# Fitting a nanobody to an archaeal DUF4070 protein

A tyrosine sits on one helix of our target, a DUF4070 domain-containing protein from a Thermoplasmata archaeon. It belongs to a site that mixes hydrophobic side chains, a short strand and an acidic loop. The binder is a 124-residue nanobody that reaches this surface with all three of its binding loops, the CDRs.

Target sequence: MDGANKKHNRVEEYESTIKKIKKHGMIINASFIFGFDEDTPDIFDATIKTIEKWDIDMAEFHILTPFPGTRLYDRLKKEGRILTEEWDKYTTATVVFQPKNMSPQELFEGTRKVAKSFYTIPKIIKRTIKAFKVTKDLSIALFVLLRNLRYRERYKRQFNF

Starting nanobody: QVQLQESGGGLVQPGGSLRLSCAASGRFFITLIMGWFRQAPGKGREFVASIFIDGSRTDYTDSVKGRFTISRDNAKNTMYLQMNNLKPEDTATYYCARSQNLFYPHYEEVYPHWGQGTQVTVSS

Backbone model:
């Protein structure tokens, strides 16, 4: 089993990969999950700073959720870290377990902070303009705009901002 | 919009080779990370290998390093797993998965989309 997960050392590699993809006129939807045992409270500001440098067109932000029937759930239950068995809360938008290196409140607030920072109206406009400059295609730019607005509305509801 | 189809599984003798394929669909959103996982009967699903979209980074679980090679053909939107020097302990259902998450490619939780699996059986 490969136990070497080096979360802190990947940011520069990913920036280079993203730049290569964007040179080919592609649009990127990146996904982020917060709450792994390796995550500390500083991950949220670090993520905000990093994704401001990346030219991604939209992003999904999730809170780690140990669904029943998974090895993660069984491990966290054995470690006494499951906070609730209200299964309708197992949605990736709430914290249902005790994180290892932060409080449940820090995980929720940090995730909200990242989503709120990414989906401001000025940043959505900036990404839309960049998508047009990269693709030279107004229909793709409109697609990016509309998807960003839908994500903004979703995260405003999920994280109450 | 997201479909993953594995192929290339089968029955093989120890020491033999197989090449698994995983075709992914989705034209506007390129897959940032693809991975292979496997599940032996009575066991949990374990990480095998992962590859970033441009091939710049590959990761392997220790038990397959030097024997398995992950690759991708971007023109076909297809990922491959070349499995050489197969051993009985490699017997499992092999699943491909895709993610738009750039971190932690060995955690199954970062992959929202999975294929249905292809059986690999290594028996003497």

Every structure and binding outcome here is a computational prediction, and none comes from an assay. Residues are numbered sequentially along each chain, not by an antibody scheme. All replacements are in the binder, and each variant is compared with its parent, the best design so far.

## 1. Y104D

The binder's Y104, in CDR3, rests against target K7, F36 and E38 and hydrogen-bonds to target D39. With aspartate here, the variant is predicted to bind far more weakly than the parent.

No reliable binding pose emerges, so there are no new contacts to inspect. The replacement removes a ring and puts a negative charge beside the target's acidic E38 and D39, making lost packing and repulsion plausible causes.

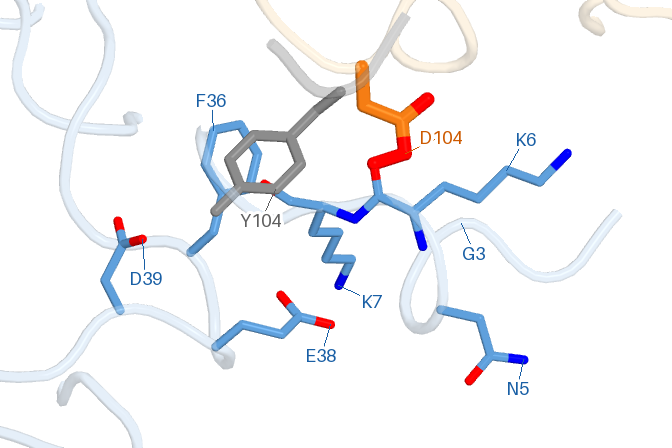
Y104D near target K7, F36, E38 and D39, with the old side chain in gray, the new one in orange and target residues in blue. Each close-up shows one of several predicted models, with close polar atoms joined by dashes; only those that persist from model to model count as bonds in the text.

## 2. F52K

In CDR2, binder F52 leans on the helix tyrosine, target Y14. The prediction places F52K about level with the parent, which stays.

Lysine still lies against target Y14 and adds a hydrogen bond to it. Its long carbon chain and polar tip may together make up for the missing ring.

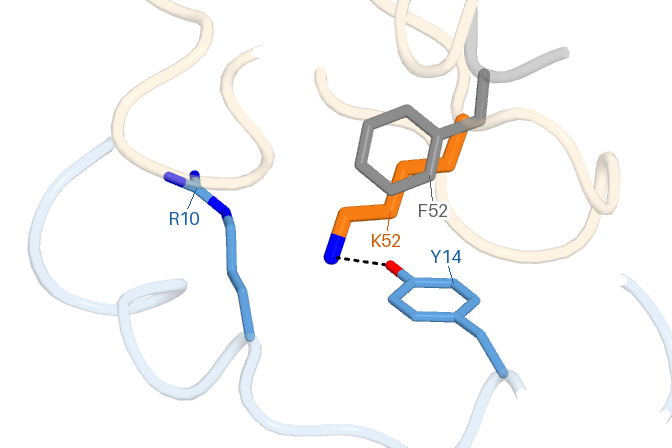
F52K beside target R10 and Y14.

## 3. V110F

Binder V110, in CDR3, nestles against the hydrophobic target residues I33 and F36. Under V110F, the interface is expected to become much weaker.

The nanobody can no longer be placed with confidence. Phenylalanine is hydrophobic too, so the likely problem is size: a ring may not fit where valine does.

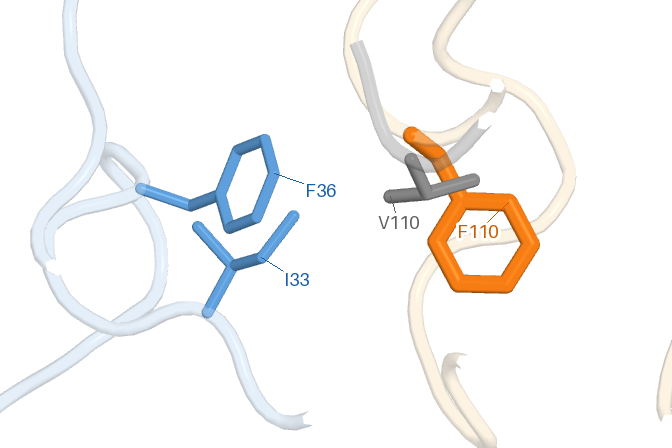
V110F beside target I33 and F36.

## 4. R57I

Binder R57, in CDR2, forms a salt bridge with target E13 but also presses against target R10, another positive charge. The short version for R57I: better predicted binding. This variant becomes the parent.

Isoleucine touches target R10, E13 and Y14. Nearby, binder D59 gains a salt bridge with target R10, and binder F52 reaches target I21. Relief from repulsion, along with these new contacts, probably outweighs the lost bridge.

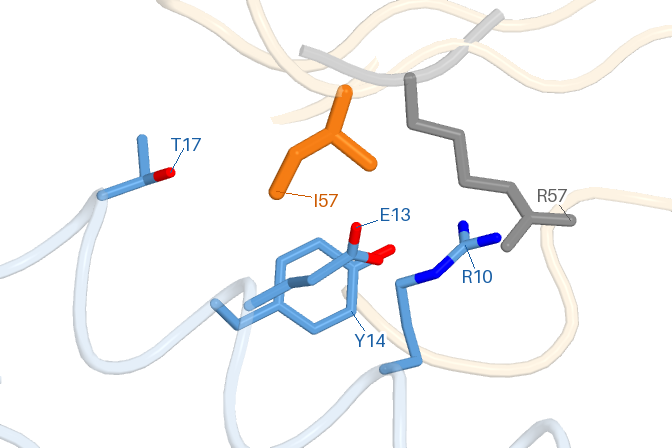
R57I among target R10, E13, Y14 and T17.

## 5. L102N

Binder L102, in CDR3, sits against target Y14 and W54, and its backbone hydrogen-bonds to that tyrosine. With L102N, modelled binding is far weaker than the parent's.

Asparagine keeps the same partners, so the local contacts do not explain the drop. Elsewhere, binder F52 loses target T17 and I21, while binder D54 gains a salt bridge with target K20. One possible cost is taking a polar amide out of water to sit against aromatic rings.

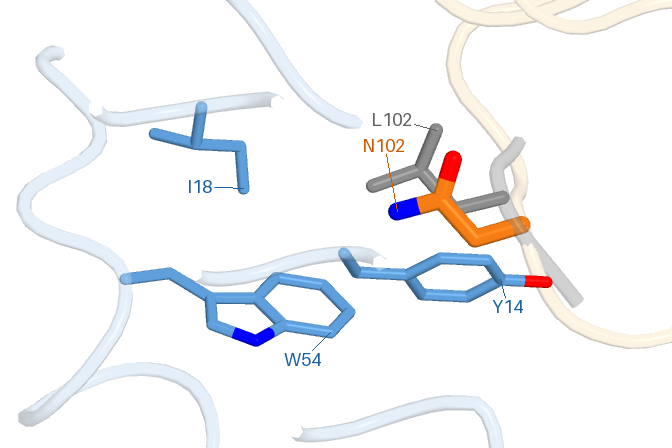
L102N near target Y14, I18 and W54.

## 6. Q100N

Binder Q100, in CDR3, runs along the target strand, hydrogen-bonding to the backbone of N29, touching A30 and pairing backbone to backbone with S31. The calculation puts Q100N above the parent, and it is carried forward with R57I.

The shorter amide preserves those strand contacts. Binder I30 gains target I21 and binder D54 hydrogen-bonds to target T17, while binder L32 loses target I28 and A30 and binder F52 loses target I21. The benefit may come from a small reseating of the loops.

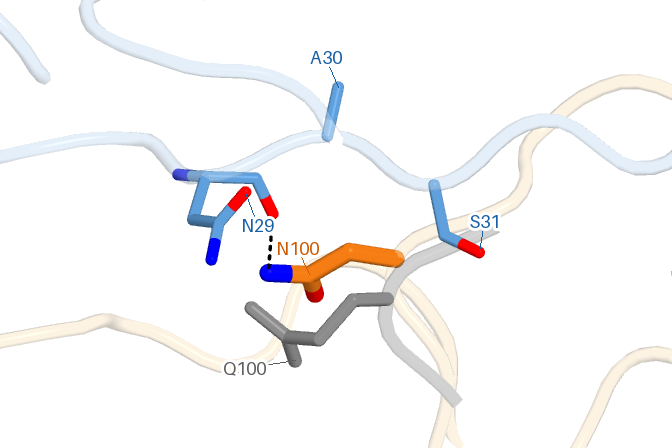
Q100N along target N29, A30 and S31.

## 7. Y104K

In this parent, binder Y104 contacts target F36 and E38 and hydrogen-bonds to target D39. Under Y104K, the modelled interface becomes weaker.

Lysine keeps those neighbours and forms a salt bridge with target D39. The charge suits this acidic loop, but here it may not repay the loss of a broad aromatic surface.

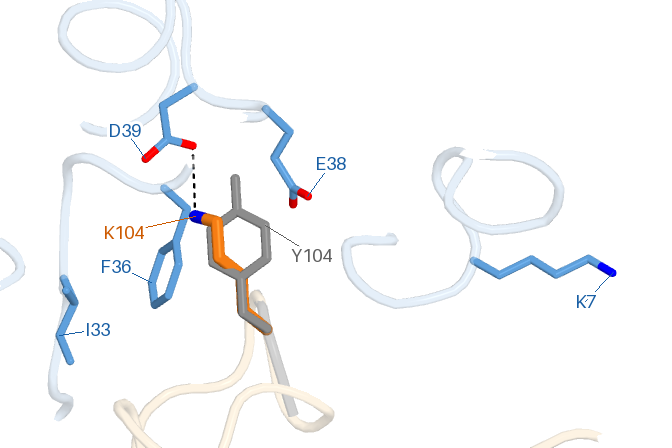
Y104K near target K7, I33, F36, E38 and D39.

## 8. L102Y

Here tyrosine replaces binder L102, the leucine against target Y14 and W54. In short, L102Y means much worse expected binding.

The ring keeps the leucine's contacts and adds target I18, while binder F103 and Y104 pick up target K7. More contact need not mean a better fit. Taken with the asparagine result, this suggests a preference for a medium-sized, nonpolar side chain.

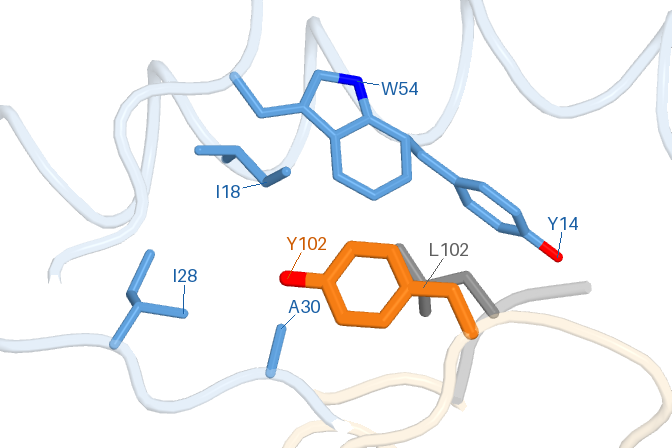
L102Y among target Y14, I18, I28, A30 and W54.

## 9. N101I

Binder N101, in CDR3, touches target S31. The N101I variant is computed to bind more weakly than the parent.

Isoleucine reaches target I33 as well, and binder F103 gains target K7 and Y14, but binder N100 loses target A30. A side chain that branches close to the backbone may disturb the neighbouring fit along the strand.

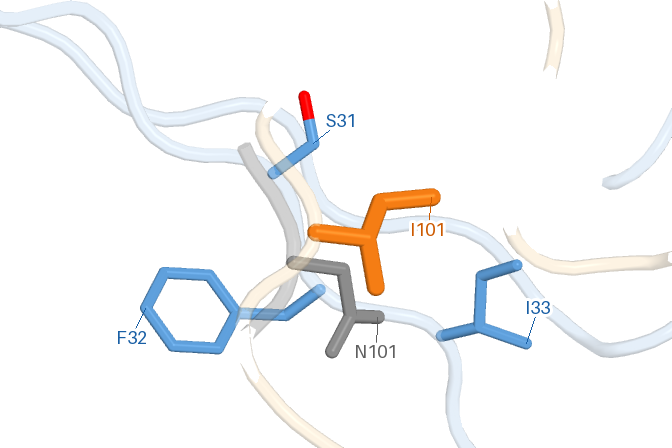
N101I beside target S31, F32 and I33.

## 10. D59Q, N101T, F103L and E109V

Binder D59, in CDR2, has a salt bridge with target R10. In CDR3, N101 touches target S31, F103 lies against target F32, T50 and W54, and E109 meets target F36, L64 and L72. The prediction ranks this set far below the parent.

Binder Q59 only grazes target R10, L103 trades the ring's partners for target Y14, and V109 loses target L72. Binder T101 adds target I33. The lost salt bridge and packing are plausible causes, but no single replacement can be blamed.

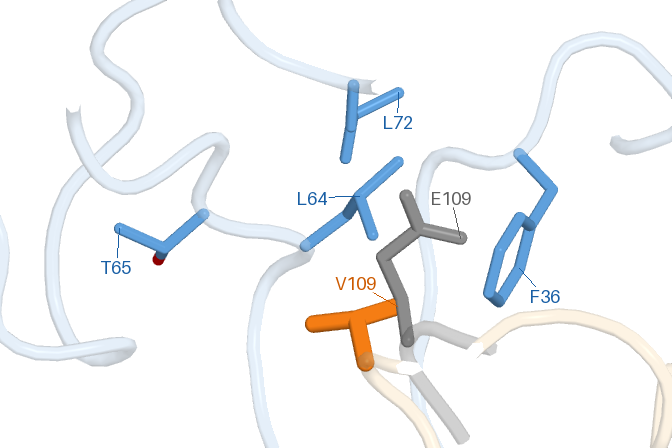
E109V near target F36, L64, T65 and L72.

## 11. F29M, I30L, F52W and Y107F

In CDR1, F29 contacts target I27, N29, M58 and F143, and I30 contacts target I21, M26 and I28. Binder F52 rests on target Y14 and T17, while Y107, in CDR3, lies against target F36 and E38 and hydrogen-bonds to the latter. Under these replacements, the predicted interface becomes far weaker.

Binder M29 keeps only target N29 and F143, and L30 only target M26. Binder W52 and F107 retain their neighbours, but F107 lacks the hydroxyl for the hydrogen bond. The bond from binder D54 to target T17 also goes. Several modest losses may be adding up.

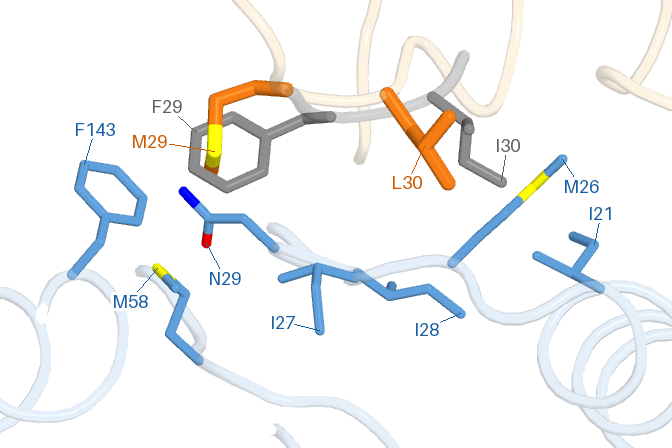
F29M and I30L near target I21, M26, I27, I28, N29, M58 and F143.

## 12. F52Q

Glutamine replaces binder F52, whose ring touches target Y14 and T17. The short version for F52Q: worse computed binding.

Glutamine stays against target Y14 and hydrogen-bonds to target T17, while binder D54 loses its packing on that threonine. Lysine is tolerated in an earlier parent, so a ring may not be essential; glutamine may simply offer too little nonpolar surface.

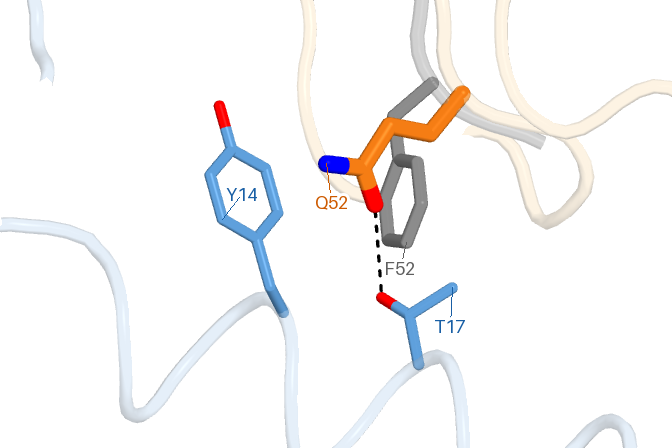
F52Q beside target Y14 and T17.

## 13. F28Y, S56F, Y107F and V110F

Binder F28, in CDR1, touches target F143, and S56, in CDR2, just brushes target E13. Binder Y107 contacts target F36 and E38, and V110 contacts target I33 and F36. This variant is predicted to bind far more weakly than the parent.

It yields no dependable pose. V110F has that effect alone in the starting design, which makes it a suspect, though the other replacements may contribute.

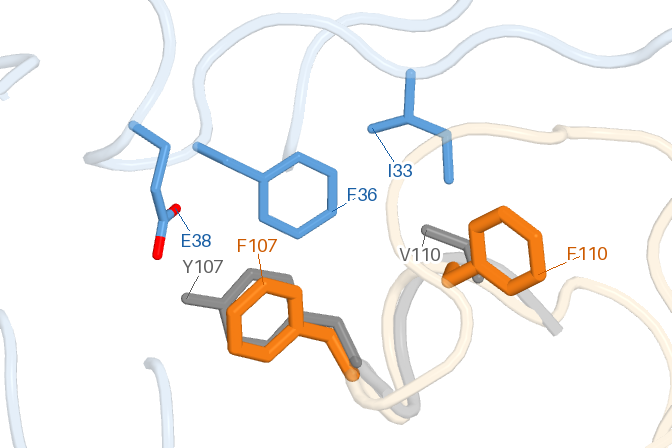
Y107F and V110F near target I33, F36 and E38.

## 14. S56K, S99T, Y104K and P112D

Binder S56 skims target E13, while S99 and P112, in CDR3, make no lasting target contact. Binder Y104 meets target F36, E38 and D39. The calculation places this combination above the parent, and all of it is carried forward.

Binder K104 touches target F36, forms a salt bridge with target D39 and hydrogen-bonds to the backbone of target I33. The other new side chains still make little or no contact, and binder D54 lets go of target T17. Since Y104K alone is unfavorable, its companions may reshape CDR3 or shift the charge balance, but their roles cannot be separated.

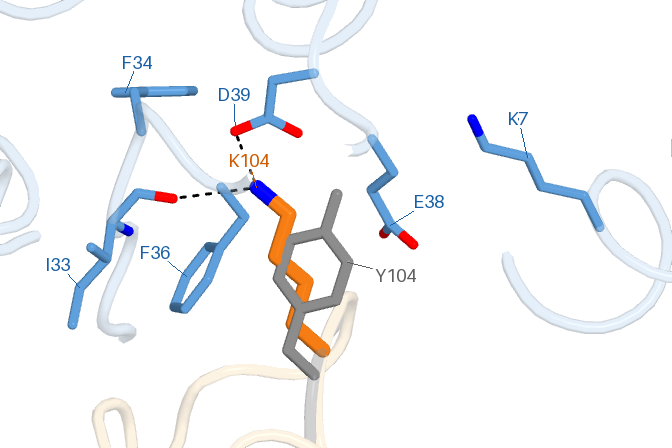
Y104K among target K7, I33, F34, F36, E38 and D39.

## 15. L102N

In the new parent, binder L102 still sits against target Y14 and W54, with its backbone bonded to the tyrosine. Under L102N, the interface is expected to become far weaker.

This time asparagine holds no stable contact with the target, and binder I30 loses target I21. The result again suggests that leucine's nonpolar surface helps anchor CDR3.

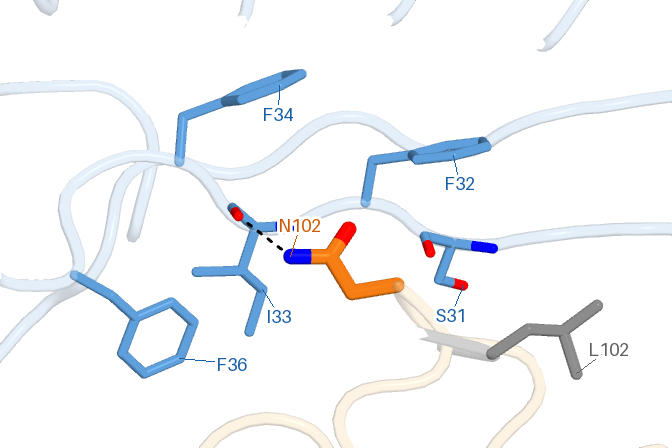
L102N, with the old binder laid onto the new pose, near target S31, F32, I33, F34 and F36.

## What this target wants

The best design carries S56K, R57I, S99T, Q100N, Y104K and P112D. It is predicted to bind far better than the starting nanobody, with a confidently modelled interface.

Final nanobody: QVQLQESGGGLVQPGGSLRLSCAASGRFFITLIMGWFRQAPGKGREFVASIFIDGKITDYTDSVKGRFTISRDNAKNTMYLQMNNLKPEDTATYYCARTNNLFKPHYEEVYDHWGQGTQVTVSS

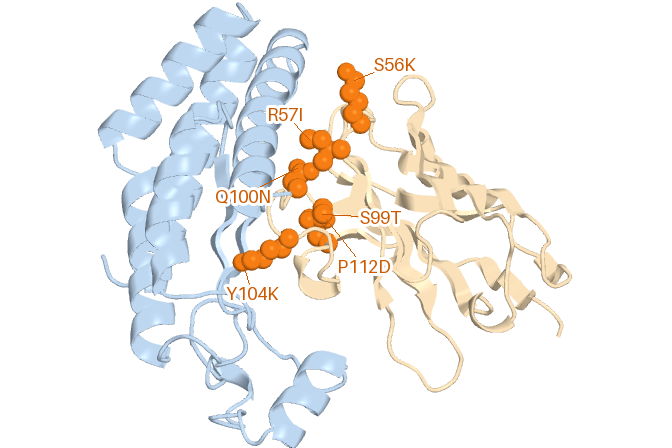
The whole final complex, with the target in pale blue, the binder in pale orange and side chains that differ from the start as orange spheres.

CDR3 carries most of the interface. The predictions favor small amides at binder positions 100 and 101 along the target strand, leucine at 102 against target Y14 and W54, and compact valine at 110 against target I33 and F36. Position 104 suits tyrosine, or lysine when accompanied by S56K, S99T and P112D. The best design also keeps binder I30, F103, Y107 and E109, though these are only tested in groups.

In CDR2, the predictions favor isoleucine over arginine at 57 and ample nonpolar surface at 52, with binder D59 pairing with target R10. They argue against aspartate at binder position 104, a bulky ring at 110, and a polar or oversized side chain at 102.